A binder gets little help from a surface made of short strands and polar loops. The site considered here, on an N-acetyltransferase from a Rhodospirillaceae bacterium, mixes threonines, asparagines and charged residues with a few nonpolar side chains. Its polar groups are content in water, so a binder that covers them must offer well-placed hydrogen bonds in return.

The target sequence is: MDDTTIRVINDDTVVIANDNTTIGYATFEKASGTLSYIFVNPAFRRRGYGARLLAASEKEAKKPLKPAEPISPLGRKFFSIIAKV

The starting nanobody is: QVQLQESGGGLVQAGGSLRLSCAASEHDSSIFYMGWFRQAPGKEREFVAAIDTRVSLPYYADSVKGRFTISRDNAKRTQYLQMSSLKPEDTAVYYCAALRSLNLSRSPGDWDYWGQGTQVTVSS

Residues are numbered sequentially along each chain, with no antibody numbering scheme, and every substitution is in the binder. All structures and binding effects described here are computed, and none is measured.

The first trial is R54W, in CDR2, and against the starting design the variant is predicted to bind far more weakly. The original arginine lies against target Y25, whereas with tryptophan the complex has no reliable pose. Two aromatic rings can pair well, but a rigid indole may be unable to settle where a flexible arginine does.

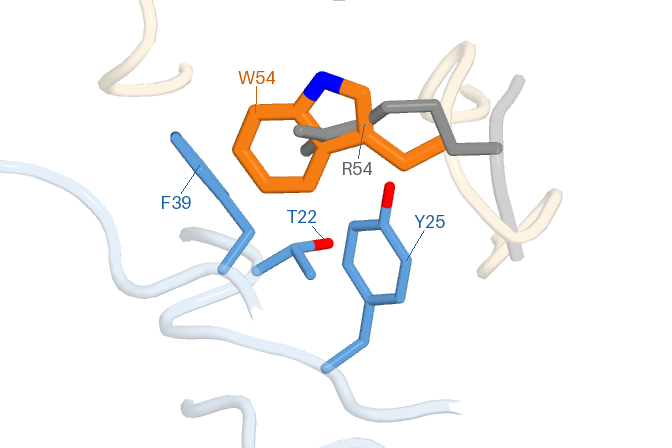
R54W is shown near target T22, Y25 and F39, with the old side chain gray, the new one orange and target residues blue. Each close-up shows one of several predicted models, with close polar atoms joined by dashes; the text goes by what most predictions agree on, which may be fewer bonds.

If V55F goes into CDR2 instead, the target is expected to find the binder a looser partner. Valine rests on target V15 and Y25, and phenylalanine keeps both while reaching I9 and T22. However, binder D52 stops packing against target T22, and binder R54 leaves Y25. The ring seems to gain its contacts by displacing its neighbors.

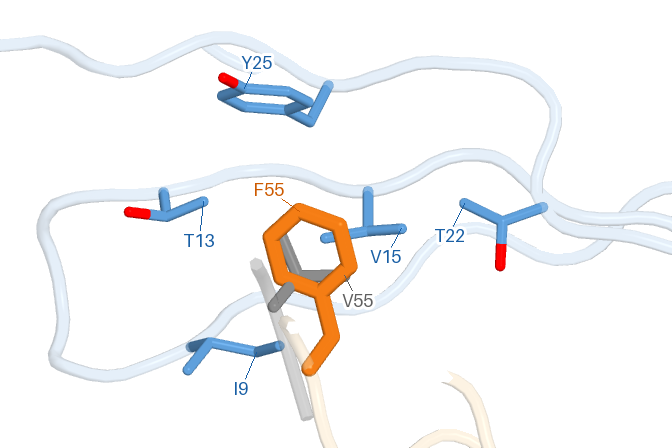
V55F is shown with target I9, T13, V15, T22 and Y25.

For P58T, also in CDR2, the affinity prediction points down. Neither residue touches the target consistently, yet binder D52 loses its packing on target T22, and binder Y59 loses its hydrogen bond to the target T21 backbone. Proline restricts the backbone, so it probably helps hold these neighbors in position.

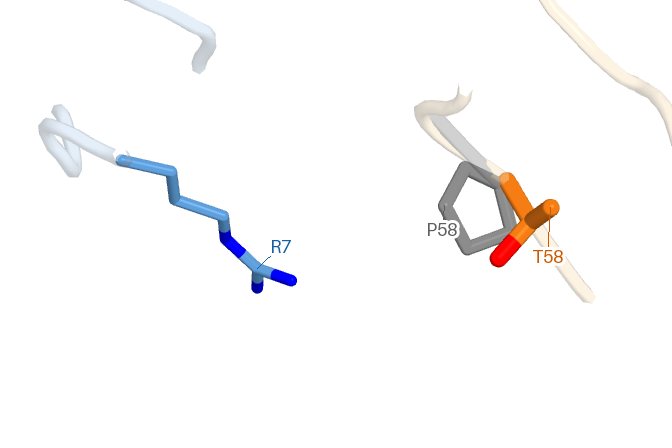
P58T is shown with target R7.

The next trial is Y33N, in CDR1, and predicted binding deteriorates sharply. Tyrosine hydrogen-bonds to target T21 and T22, including the T22 backbone, while the asparagine variant cannot be placed with confidence. An amide can form hydrogen bonds too, but this one probably falls short of the partners.

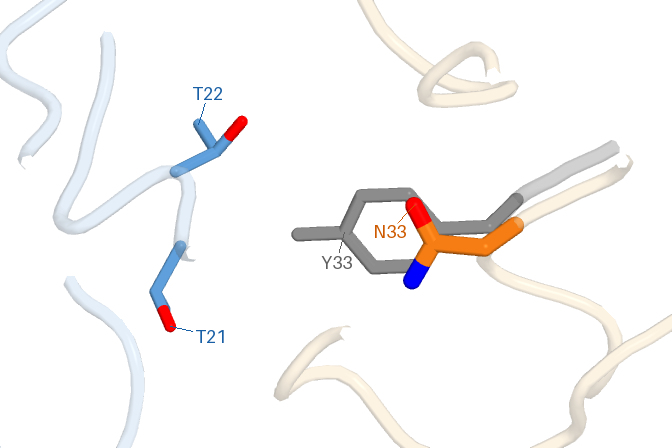
Y33N is shown with target T21 and T22.

After L102Y, in CDR3, the computed affinity is higher. Like leucine, tyrosine packs against target F39 and P42 while its backbone hydrogen-bonds to N41. The partners are unchanged and so do not explain the gain, although a flat ring plausibly fits phenylalanine and proline better. This variant becomes the best design so far, and Y102 is carried forward.

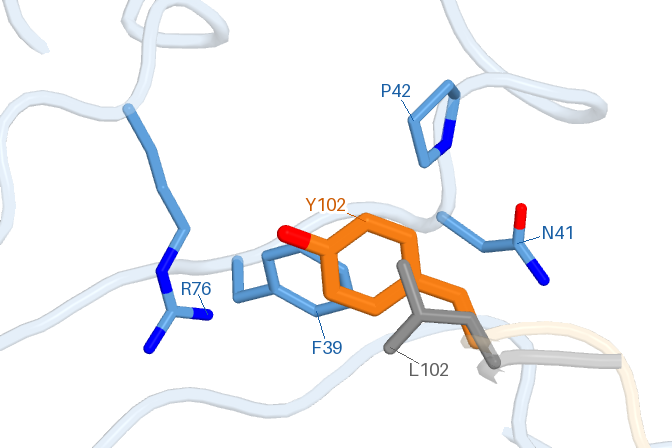
L102Y is shown with target F39, N41, P42 and R76.

Set L104F against that design, and the variant is predicted to bind much more weakly. In this CDR3 position, leucine sits against target T21 and hydrogen-bonds to it through its own backbone. Phenylalanine yields no dependable complex, perhaps because the ring needs more room than a close backbone approach allows.

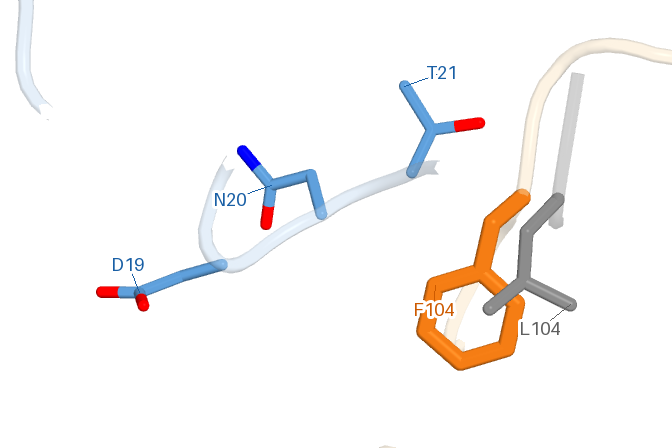
L104F is shown with target D19, N20 and T21.

With L57R in CDR2, the target is expected to find a far looser partner. Leucine packs against target R7, whose side chain offers a nonpolar stretch before its charged tip. The arginine variant has no convincing pose, and repulsion between neighboring positive charges is a likely reason.

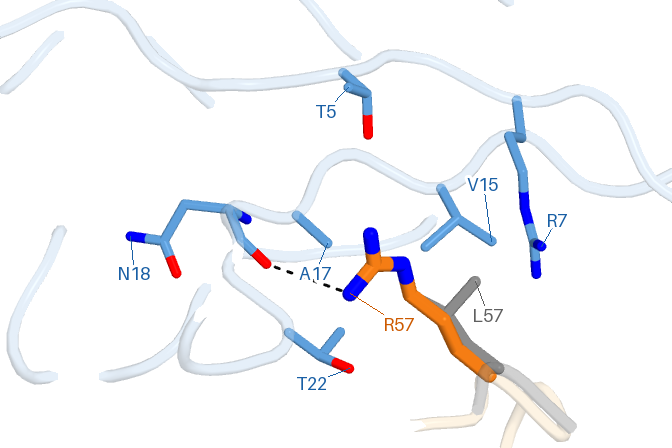
L57R is shown with target T5, R7, V15, A17, N18 and T22.

Y33T returns to CDR1, and the affinity prediction falls steeply. The tyrosine's hydrogen bonds to target T21 and T22 give way to an unsettled complex. Threonine retains a hydroxyl but holds it close to the backbone, which again suggests a problem of reach.

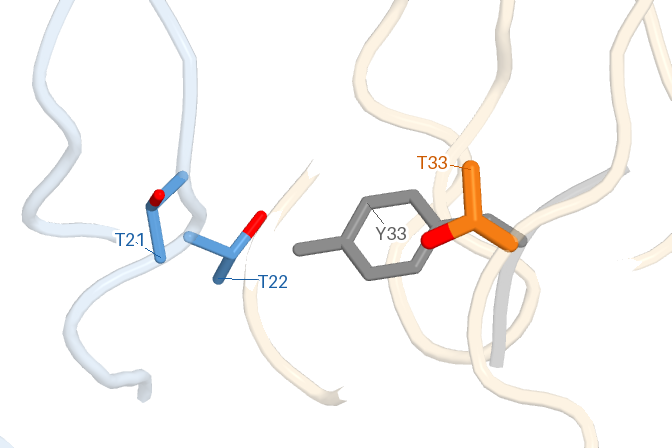
Y33T is shown with target T21 and T22.

In the R54K trial, modelled binding deteriorates relative to the best design so far. Lysine keeps the positive charge and still lies against target Y25, but binder Y33 loses a hydrogen bond to target T22. Taken with the tryptophan result, this suggests that the position suits arginine's combination of a flexible stem and a flat, charged tip.

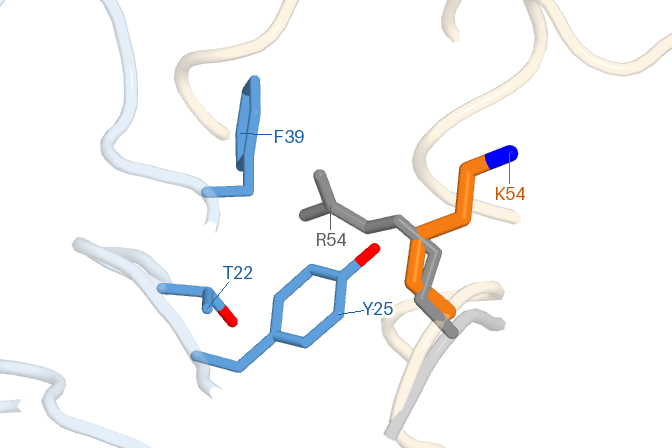
R54K is shown with target T22, Y25 and F39.

After V55L, the predicted affinity is lower. Leucine touches target V15 and Y25 just as valine does, so the contacts offer no explanation. Since both larger replacements fare worse, the space may simply be best matched to compact valine.

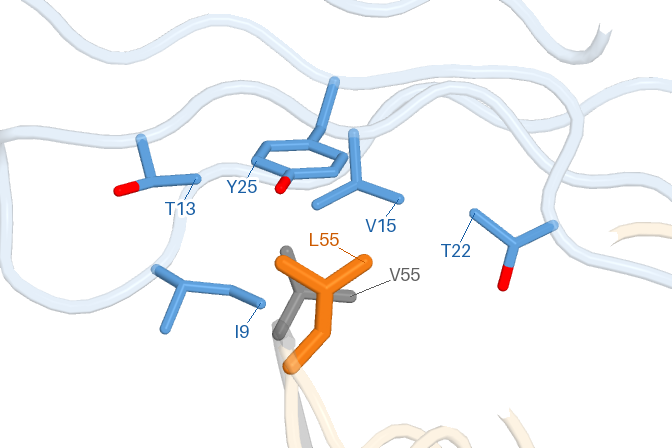
V55L is shown with target I9, T13, V15, T22 and Y25.

Compare Y33S with the best design so far, and the variant is predicted to bind far more weakly. Where tyrosine bonds to target T21 and T22, serine gives no trustworthy arrangement. Asparagine, threonine and serine are all polar and all short, so the ring probably matters both for filling space and for delivering its hydroxyl to the target.

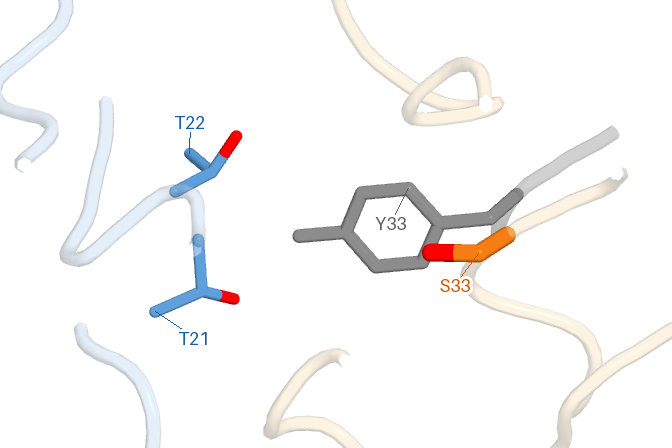
Y33S is shown with target T21 and T22.

If L104K is introduced, the target is expected to find a much looser partner. Leucine's packing and backbone hydrogen bond at target T21 are replaced by no clear binding mode. Target D19 is nearby and might seem a good partner for lysine, but any attraction is apparently outweighed by the difficulty of fitting a long, charged chain.

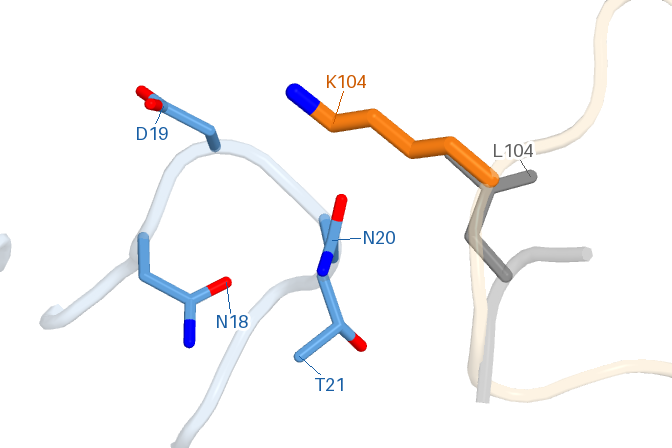
L104K is shown with target N18, D19, N20 and T21.

For R106Y, in CDR3, the affinity prediction drops a long way. In the best design so far, arginine hydrogen-bonds to the backbone of target D19 and N20, whereas tyrosine only grazes those residues. Arginine's several donors suit exposed backbone carbonyls, and a stiff ring with one hydroxyl is probably a poor stand-in.

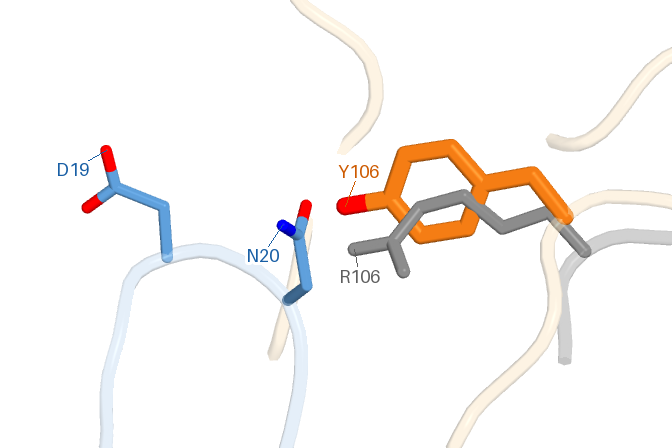
R106Y is shown with target D19 and N20.

With R106G, predicted binding also deteriorates, though by less. Glycine gives up the same hydrogen bonds and makes no lasting contact with the target. The comparison suggests that losing arginine has a cost, and that an ill-fitting ring adds to it.

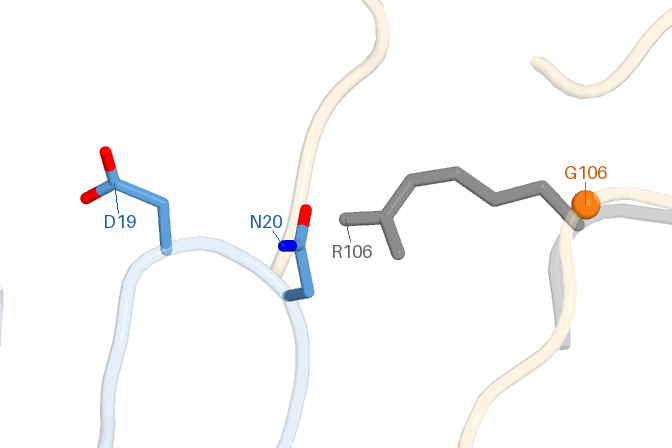
R106G is shown with target D19 and N20.

After Y59L, in CDR2, the computed affinity is far lower. Tyrosine packs against target D19, N20 and T21, and hydrogen-bonds to the backbone of T21 and T22 as well as to the T22 side chain. The leucine variant finds no reliable pose, presumably because leucine has neither the broad face nor the hydroxyl.

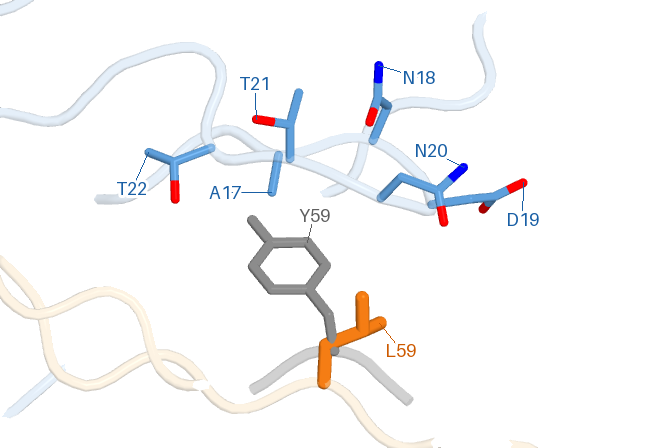
Y59L is shown with target A17, N18, D19, N20, T21 and T22.

Y59M, set against the best design so far, is likewise predicted to bind much more weakly. Methionine is longer and more adaptable than leucine, yet its complex is also uncertain. It is a poor substitute for tyrosine's hydrogen bonding at target T21 and T22, though these trials cannot separate the value of the hydroxyl from that of the ring.

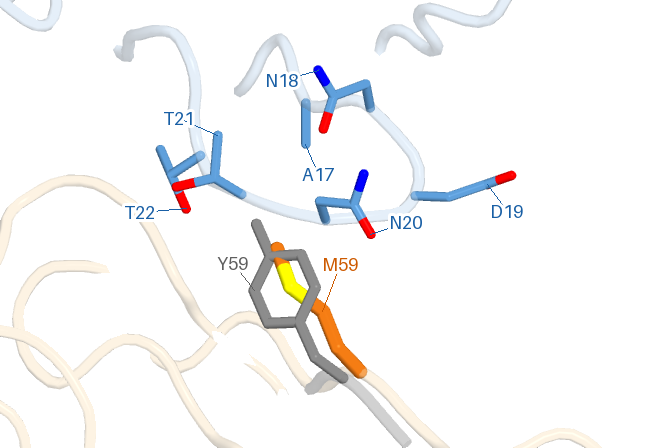
Y59M is shown with target A17, N18, D19, N20, T21 and T22.

If L104N is made, the target is expected to find the binder a tighter partner. Asparagine preserves leucine's packing and backbone hydrogen bond at target T21 and adds a hydrogen bond to the N20 backbone. Binder R106 also gains a hydrogen bond to target N20. Unlike phenylalanine or lysine, asparagine is close to leucine in shape, which probably lets it add a polar contact without crowding. N104 joins Y102 in the best design so far.

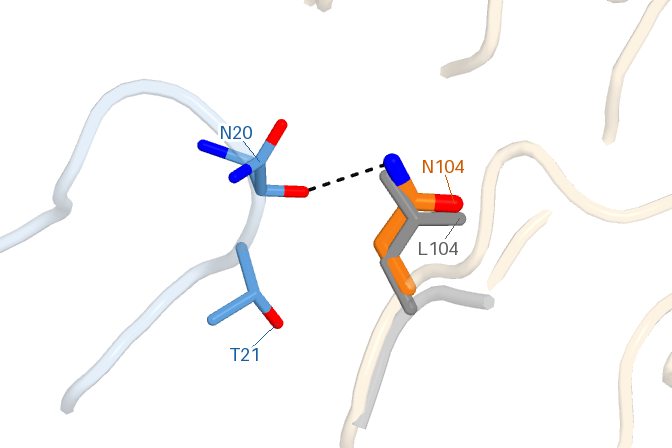
L104N is shown with target N20 and T21.

For the neighboring substitution N103T, the affinity prediction points up. Threonine keeps asparagine's hydrogen bond to target N41 and newly packs against T21, a pairing that suits a side chain with both a hydroxyl and a methyl group. Binder Y33 loses a hydrogen bond to target T22, but the trade appears worthwhile. T103 is carried forward as well.

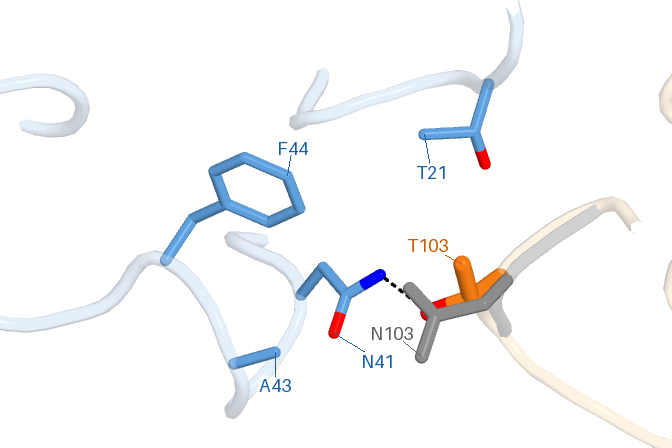
N103T is shown with target T21, N41, A43 and F44.

In the N104R trial, predicted binding deteriorates greatly. Asparagine engages target N20 and T21, while the arginine variant cannot be positioned with confidence. Arginine has ample hydrogen-bond donors, so its result, alongside those of phenylalanine and lysine, points to limited room. The binder keeps N104.

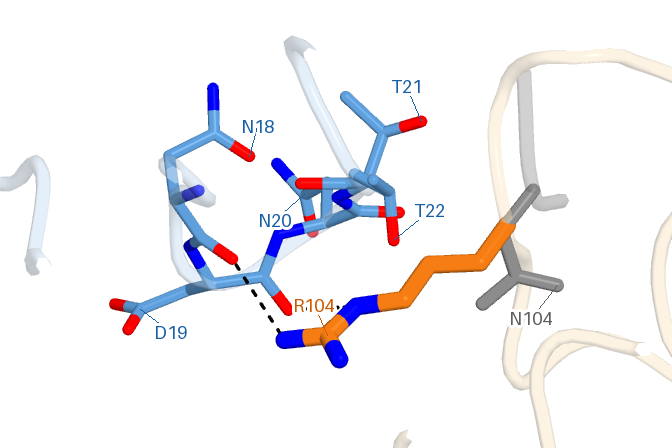
N104R is shown with target N18, D19, N20, T21 and T22.

The best design overall carries L102Y, N103T and L104N, all in CDR3. It is predicted to bind far better than the starting nanobody, and its interface is modelled with confidence.

Its sequence is: QVQLQESGGGLVQAGGSLRLSCAASEHDSSIFYMGWFRQAPGKEREFVAAIDTRVSLPYYADSVKGRFTISRDNAKRTQYLQMSSLKPEDTAVYYCAALRSYTNSRSPGDWDYWGQGTQVTVSS

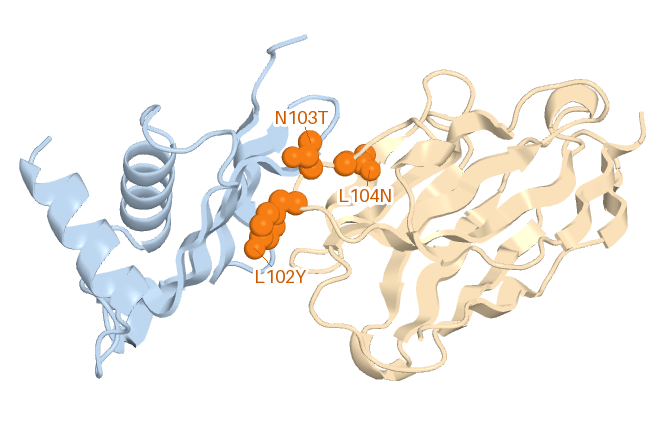
The final complex is shown with the target pale blue, the binder pale orange and the side chains that differ from the start as orange spheres.

The predictions favor a binder that surrounds the target's D19 to T22 stretch with hydrogen-bonding partners, many of them aimed at its backbone. Binder Y33 and Y59 carry much of this, and tyrosine is preferred to every replacement tried at either position. Binder D52 bonds to target T22, a compact asparagine at 104 meets N20 and T21, and arginine at 106 reaches D19 and N20. Threonine at 103 links target T21 with N41.

Around this polar center, the predictions favor closely matched packing: tyrosine at binder position 102 against target F39 and P42, arginine at 54 against Y25, valine at 55 against V15 and Y25, and leucine at 57 against R7. Proline at 58 is preferred too, probably for the shape it gives CDR2. They disfavor short polar residues at 33, aliphatic ones at 59, extra bulk at 55, a positive charge facing target R7, large or long side chains at 104, and the replacements tried for arginine at 54 and 106.